# A minibinder and its mutants against a DUF1474 protein

The starting design is an 83-residue minibinder that lays its first two helices against a helical face of the target, a DUF1474 family protein from Mammaliicoccus.

Target sequence: MNNNLWEIGNIQSDLDILKDKISDLVQSNFYITEDYFDSECLEDMKAVEWFGMSYRELRIKTNQSHELLLIYQKEMAKLVMQFDKVLSNMREGDSNV

Starting design: MSEEEIFEQIKVNQLAGDIANDIVFLDQNSDGNGEPAEKLINLLLGVAKLLWPQMSEKSREAFIARLKESGKGEEYIKVLLAN

In silico complex, binder last:
Amino acid sequence: MNNNLWEIGNIQSDLDILKDKISDLVQSNFYITEDYFDSECLEDMKAVEWFGMSYRELRIKTNQSHELLLIYQKEMAKLVMQFDKVLSNMREGDSNV
Amino acid sequence: MSEEEIFEQIKVNQLAGDIANDIVFLDQNSDGNGEPAEKLINLLLGVAKLLWPQMSEKSREAFIARLKESGKGEEYIKVLLAN
Repeated sequence: MNNNLWEIGNIQSDLDILKDKISDLVQSNFYITEDYFDSECLEDMKAVEWFGMSYRELRIKTNQSHELLLIYQKEMAKLVMQFDKVLSNMREGDSNV
Repeated sequence: MSEEEIFEQIKVNQLAGDIANDIVFLDQNSDGNGEPAEKLINLLLGVAKLLWPQMSEKSREAFIARLKESGKGEEYIKVLLAN
């Protein structure tokens, strides 16, 4: 029981770190939408030209955001496995007589 | 009550509070998350169910109150109390 509580606490601490990383990514994506997608459409030729000149930077930022999301999905899957193992240990301990 | 039992109850109540916060965070940030977040929420509810008998009444009330702050809170409460 005490060892399982310690392990749950450690996994929860790792989840707190992941929560911060996800919050940072959400903020980064908000800046992308604010900087590049503020209006519903590109209203005139000047806006079209500005967006075209911004394409490379937008592509880099979007690709980086996607790569981070994939990494965070892997981290979340790891936490799922760790919690599942701890839950299994706790249930197995209850079954041992 | 032994000293070991008192420390364990304090740890259980503290961890339960953290678990409730995690569930709410994952629920609020799941609009683009998909399957891993849903699985983690279900596992966290499973942990909470195992801790439930050891939690104080005050901790149980706080846990339920916290879950109600999430969009699917009533669904999670049904899962928590099911048996």

From helix 1, Leu15 touches target Ile8 and Gln12, while Asp22 hydrogen-bonds to target Gln12 and forms a salt bridge with target Lys19. From helix 2, Leu40, Leu43 and Leu44 gather around target Phe83. Residues belong to the binder unless marked as the target's.

Every structure and binding outcome here is computed, not measured. Each mutant is made from and compared with the incumbent, the best design so far.

## 1. Phe25Asn and Leu51Val

Phe25 rests on target Lys19 and Ile22, while Leu51 grazes target Leu5 and Met90. What happens with Phe25Asn and Leu51Val?

Prediction: The mutant is inferior by the score, and the starting design stays. It cannot be placed reliably on the target, so its contacts offer no explanation.

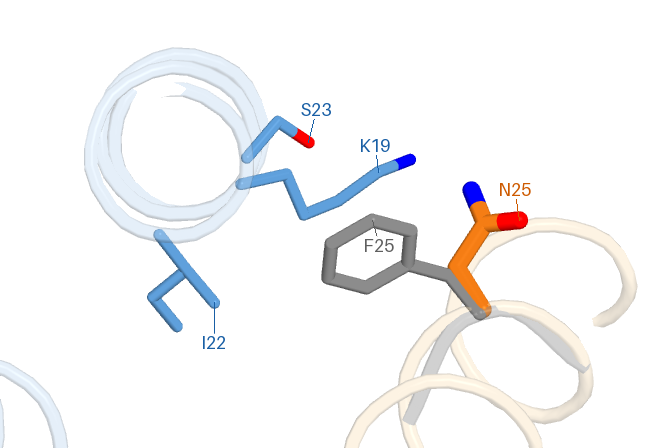
Phe25Asn overlaid on the earlier pose, with the old side chain gray, the new one orange, and target Lys19, Ile22 and Ser23 blue. Dashes in these pictures mark polar contacts in a single prediction; the text follows the consensus of the predictions, so the two can differ.

## 2. Phe25Ser and Gln54Ile

How does Phe25Ser, at the same site, fare alongside Gln54Ile, which replaces a glutamine touching target Met1?

Prediction: The pair comes out behind and is dropped. The pose is again uncertain. Losing the ring may cost nonpolar contact, but neither substitution is tested alone here.

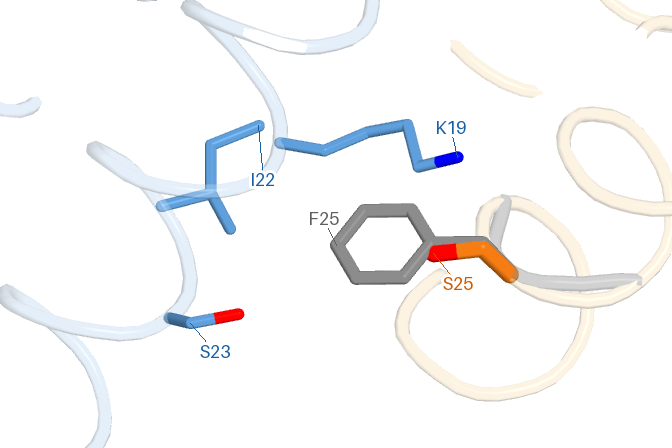
Phe25Ser overlaid on the earlier pose, beside target Lys19, Ile22 and Ser23.

## 3. Asn33Leu

Asn33, at the end of helix 1, only brushes target Gln73. What does Asn33Leu do?

Prediction: It is predicted to boost binding greatly and becomes the incumbent. Leu33 lies against target Ile22 and Met76, and its backbone hydrogen-bonds to target Gln73. Leu26 now reaches target Met76 too. Leucine probably covers a hydrophobic patch poorly suited to a polar amide.

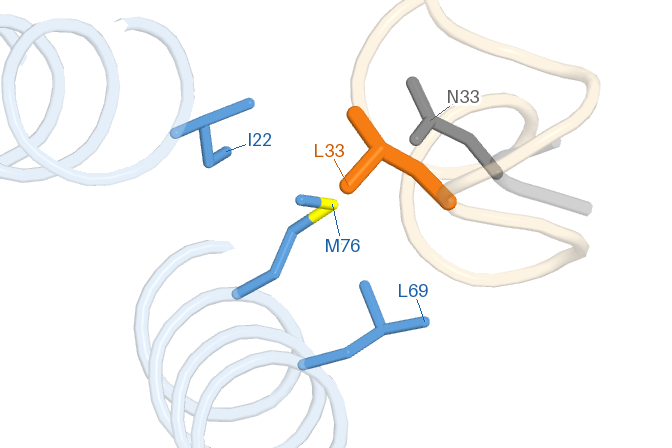
Asn33Leu with target Ile22, Leu69 and Met76.

## 4. Phe7Met and Leu26His

In helix 1, Phe7 touches target Met1 and Leu26 touches target Met76. What follows from Phe7Met with Leu26His?

Prediction: This mutant is far inferior by the score and is set aside. No dependable pose emerges. Histidine may be too polar for this spot, though either substitution could be responsible.

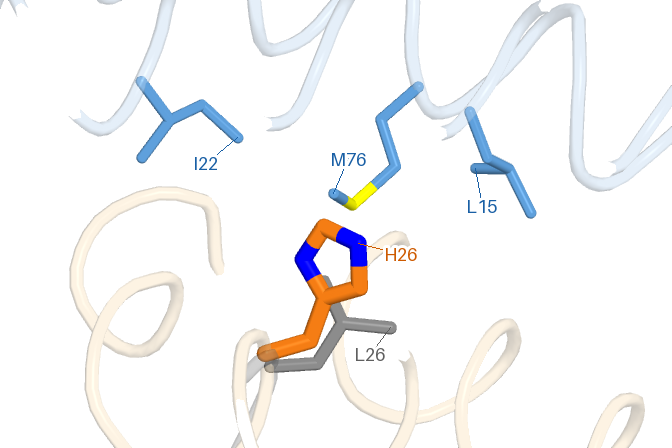
Leu26His with target Leu15, Ile22 and Met76.

## 5. Phe25Asp and Pro36Glu

Phe25 covers target Lys19 and Ile22, and Pro36, early in helix 2, meets target Met76. How do Phe25Asp and Pro36Glu compare?

Prediction: Together they are expected to diminish binding, so the incumbent holds. Asp25 forms a salt bridge with target Lys19, and Glu36 touches target Met76 and Ala77. These gains may not repay the loss of the ring's packing and Leu33's backbone hydrogen bond.

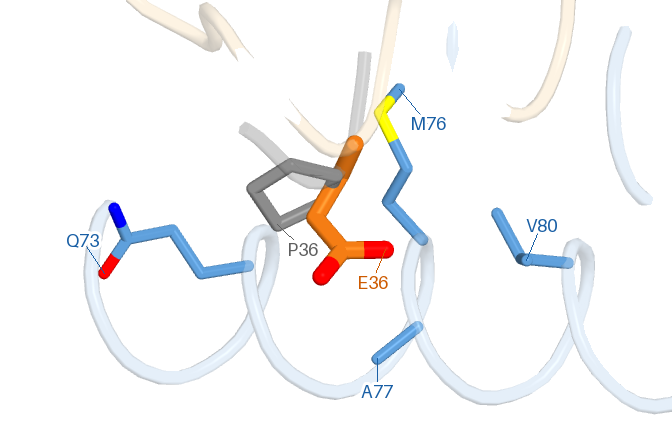
Pro36Glu with target Gln73, Met76, Ala77 and Val80.

## 6. Leu15Met and Leu26Met

Leu15 sits against target Ile8 and Gln12, and Leu26 against target Met76. What is the effect of Leu15Met plus Leu26Met?

Prediction: The mutant comes out far behind and is discarded. Met15 contacts target Leu5 instead, and Met26 target Lys19. Asp18 and Asp22 lose their contacts with target Gln12, suggesting that helix 1 sits less favorably.

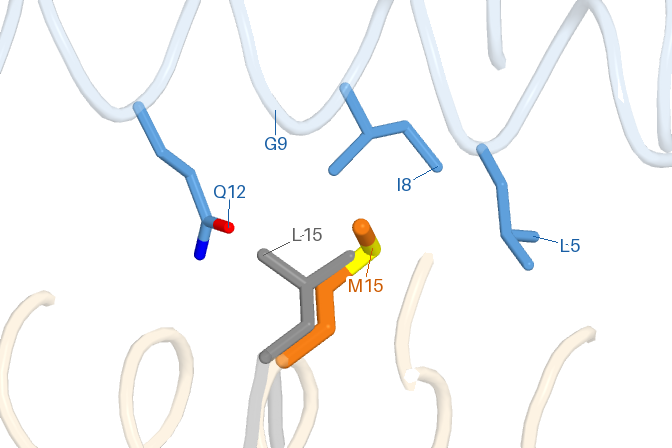
Leu15Met with target Leu5, Ile8, Gly9 and Gln12.

## 7. Gly32Leu and Leu50Val

Gly32 scarcely reaches target Leu69 and Gln73, while Leu50, at the other end of the interface, leans on target Leu87 and Met90. What do Gly32Leu and Leu50Val bring?

Prediction: The pair is far superior by the score, and both are carried forward. Leu32 meets target Leu69, and Val50 keeps target Met90, now joined by Val47 and Leu51. Added nonpolar surface and a closer fit of helix 2 are both plausible causes, and the credit cannot be divided.

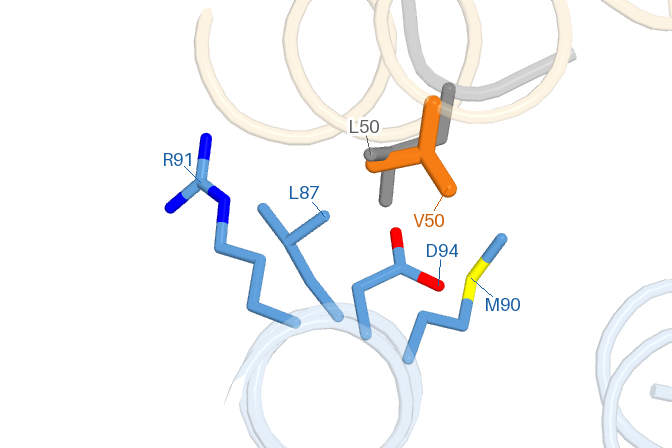
Leu50Val with target Leu87, Met90, Arg91 and Asp94.

## 8. Leu67Ile

Leu67, in helix 3, has no consistent contact with the target. Does Leu67Ile matter?

Prediction: It is predicted to be harmless but is not adopted. Ile67 also stays off the interface, which probably explains the tie.

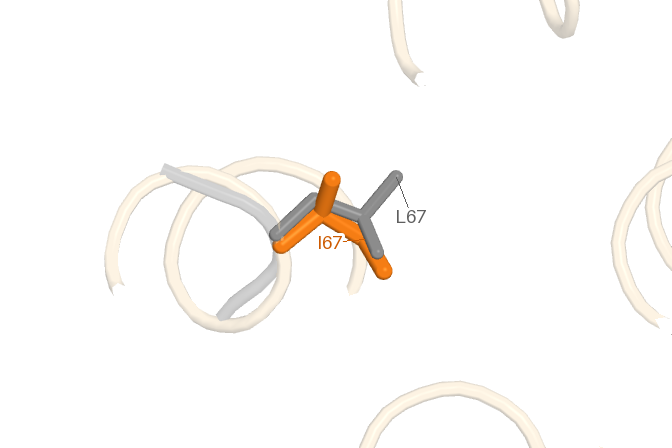
Leu67Ile, with no target residue near enough to draw.

## 9. Leu33Phe

Leu33 contacts target Ile22 and Met76, with a backbone hydrogen bond to target Gln73. How does the site take Leu33Phe?

Prediction: Phenylalanine comes out behind, so leucine stays. The ring touches target Ile22, Leu69, Tyr72, Gln73 and Met76, but the hydrogen bond disappears, Leu32 loses target Leu69 and Glu8 loses target Leu5. Its bulk may displace better interactions than it adds.

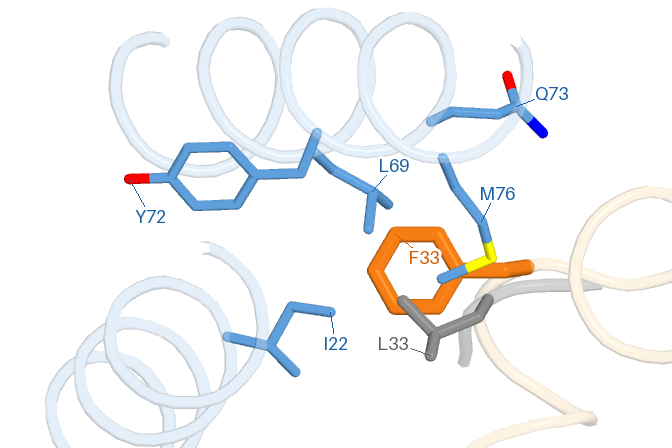
Leu33Phe with target Ile22, Leu69, Tyr72, Gln73 and Met76.

## 10. Glu8Ile and Val50Leu

Glu8 lies on target Leu5, and Val50 on target Met90. What if Glu8Ile accompanies the reversion Val50Leu?

Prediction: The combination is predicted to be very harmful and is rejected. Ile8 only skims the target, Leu50 moves to target Asp84 and Leu87, and Val47 and Leu51 lose target Met90. This fits a preference for the smaller side chain at position 50, although Glu8Ile may share the blame.

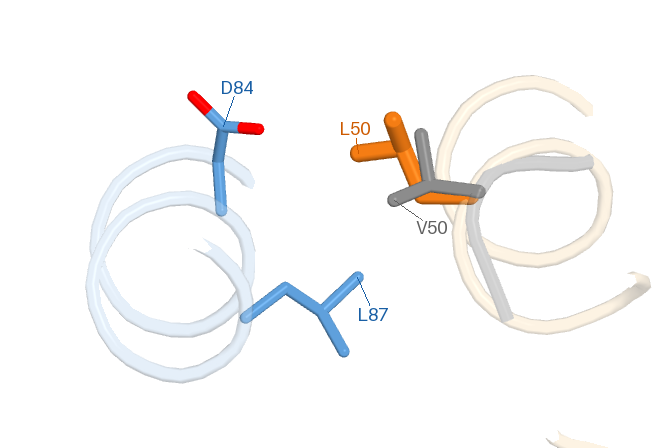
Val50Leu with target Asp84 and Leu87, the old binder overlaid on the new pose.

## 11. Lys39Ser

Lys39, in helix 2, rests against target Val80. What comes of Lys39Ser?

Prediction: The two designs are level by the score, and the incumbent stays. Ser39 still touches target Val80, suggesting that lysine's length and charge are dispensable.

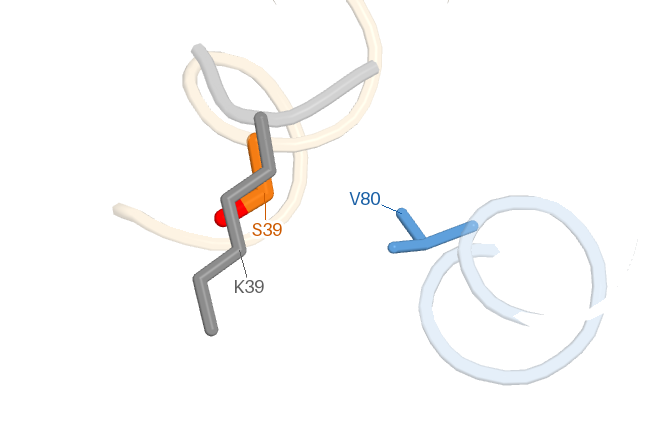
Lys39Ser beside target Val80.

## 12. Leu44Val

Leu44 contacts the ring of target Phe83. Where does Leu44Val rank?

Prediction: It comes out about even and is not retained. Valine reaches the same ring, so a shorter hydrophobic side chain apparently suffices.

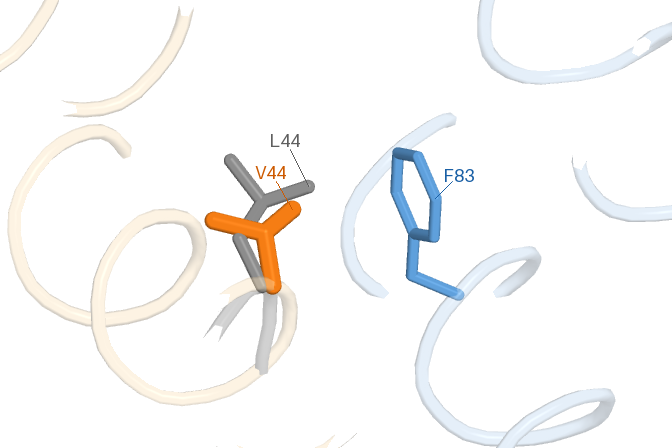
Leu44Val beside target Phe83.

## 13. Gly46Trp

Gly46, in helix 2, makes only glancing contact with target Leu87 and Arg91. What does Gly46Trp change?

Prediction: It is predicted to diminish binding sharply, and glycine stays. Trp46 lies against both target residues, but Val47 and Leu51 lose target Met90, and Leu15 trades target Leu5 for target Gln12. The large ring may wedge the helices out of their preferred fit.

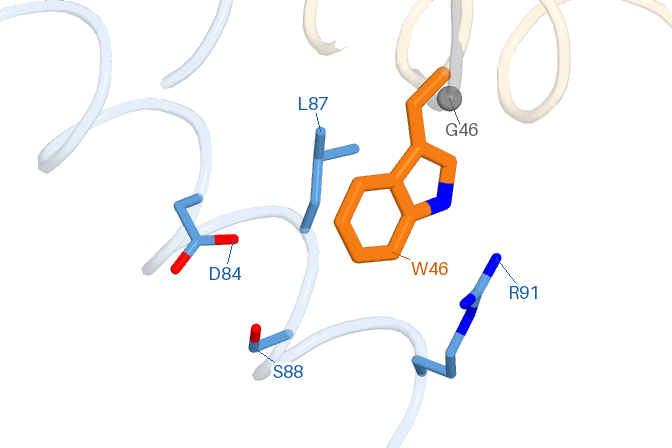
Gly46Trp with target Asp84, Leu87, Ser88 and Arg91.

## 14. Leu15Val

In the incumbent, Leu15 touches target Leu5 and Ile8. How does Leu15Val perform?

Prediction: The substitution is computed to be harmless, though it is not kept. Val15 preserves both contacts, which seems to be enough even as Glu8 slips off target Leu5.

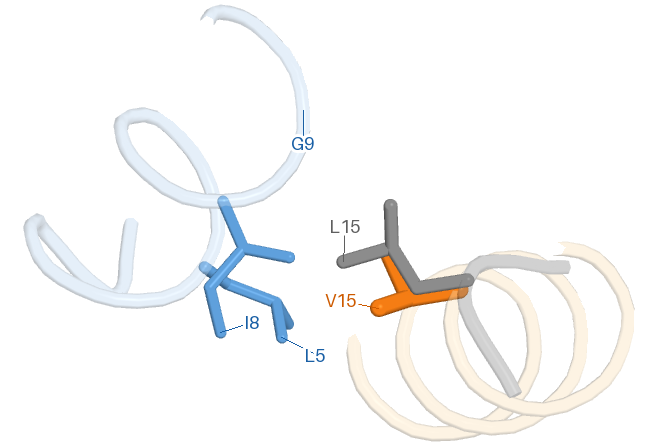
Leu15Val with target Leu5, Ile8 and Gly9.

## 15. Leu32Tyr

Leu32 sits on target Leu69. What results from Leu32Tyr?

Prediction: The mutant comes out neither ahead nor behind, and leucine remains. Tyr32 touches target Leu25, Val26 and Leu69 and hydrogen-bonds to target Asn29. Losses elsewhere may cancel these gains, since Leu26 leaves target Met76 and Val47 leaves target Leu87 and Met90.

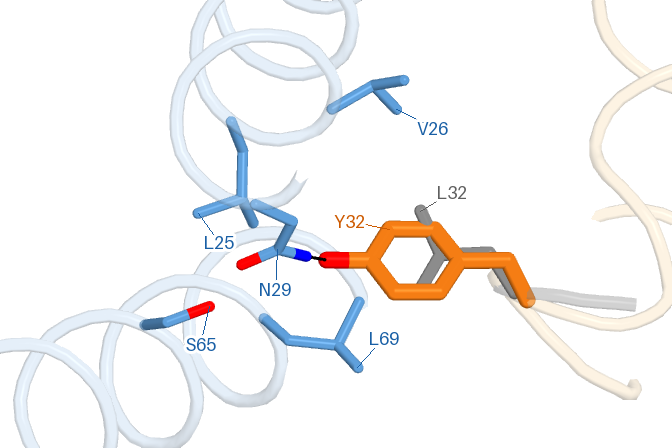
Leu32Tyr with target Leu25, Val26, Asn29, Ser65 and Leu69.

## 16. Phe25Ser

Phe25 still spans target Lys19 and Ile22. What does Phe25Ser do on its own?

Prediction: It is far inferior by the score and is dropped. Ser25 reaches only target Lys19, and Leu15, Leu26 and Leu32 also lose contacts. The ring probably both covers target Ile22 and steadies helix 1, consistent with the earlier mutants that put small polar residues here.

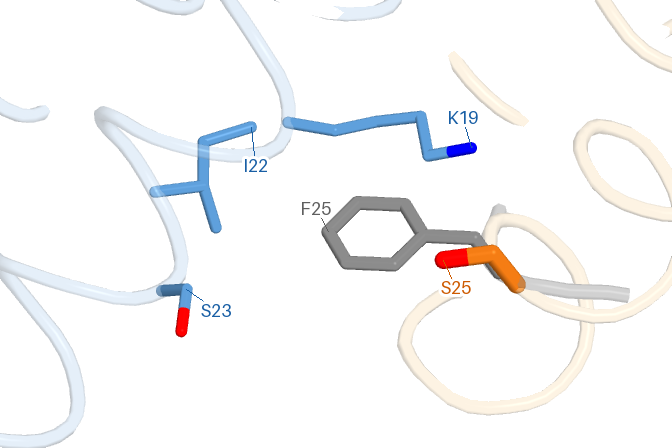
Phe25Ser with target Lys19, Ile22 and Ser23.

## 17. Pro36Met and Lys39Val

Pro36 meets target Met76, and Lys39 meets target Val80. How do Pro36Met and Lys39Val fare together?

Prediction: Modelled binding is about unchanged, and the incumbent stands. Met36 spreads over target Met76, Ala77 and Val80, while Val39 keeps target Val80. Contacts lost by Leu26, Leu40 and Val47 may offset the extra coverage.

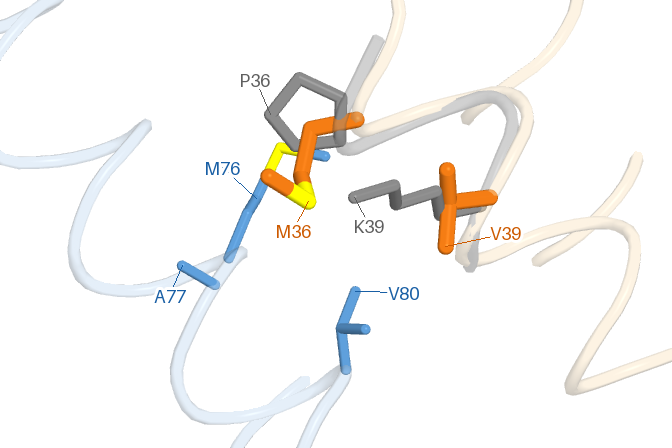
Pro36Met and Lys39Val with target Met76, Ala77 and Val80.

## 18. Leu43Val

Leu43, midway along helix 2, contacts target Val80, Phe83 and Asp84. What is the effect of Leu43Val?

Prediction: The mutant comes out ahead and becomes the incumbent. Val43 keeps the same partners, while Leu15 gains target Gln12, Pro36 gains target Gln73 and Leu40 gains target Leu79. Although Leu15, Leu26 and Lys39 give up other contacts, the smaller side chain may let the helices settle more comfortably.

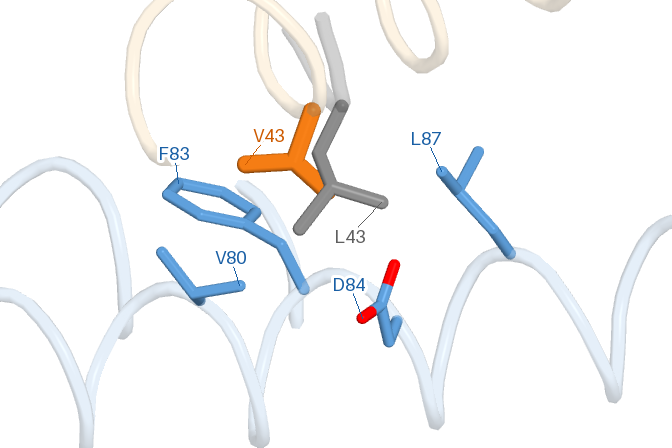
Leu43Val with target Val80, Phe83, Asp84 and Leu87.

## Which design ranks highest?

Mutant 18 carries Gly32Leu, Asn33Leu, Leu43Val and Leu50Val. It is far superior to the start by the score, and its interface is predicted with confidence.

Final design: MSEEEIFEQIKVNQLAGDIANDIVFLDQNSDLLGEPAEKLINVLLGVAKVLWPQMSEKSREAFIARLKESGKGEEYIKVLLAN

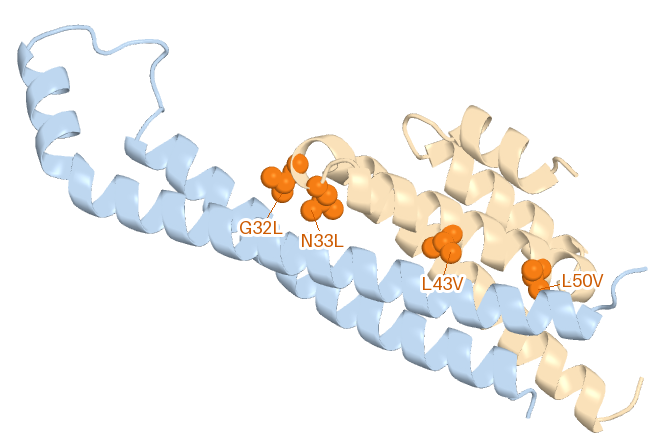
The final complex, with the target pale blue, the binder pale orange and the side chains that differ from the start as orange spheres.

## What does this target want from a binder?

The predictions favor a long hydrophobic face with carefully sized side chains. On helix 1, the clearest preferences are phenylalanine at 25, over target Lys19 and Ile22, and leucine at 33, against target Ile22 and Met76. Leucine or tyrosine serves at 32, and leucine or valine at 15. Asp22 supplies polar contacts to target Gln12 and Lys19, though no mutant tests it.

On helix 2, positions 40, 43, 44, 47 and 50 cover the target's stretch from Met76 to Met90 with aliphatic side chains. Valine is favored over leucine at 43, and possibly at 50, where the evidence comes only from paired substitutions. Position 44 accepts either, and position 39 is tolerant.

The predictions argue against small polar residues at 25, phenylalanine at 33 and tryptophan at 46. Replacing Leu26 also calls for caution, although it changes only in pairs. Extra contacts from a larger side chain bring no predicted gain in these mutants when the rest of the interface loses its fit.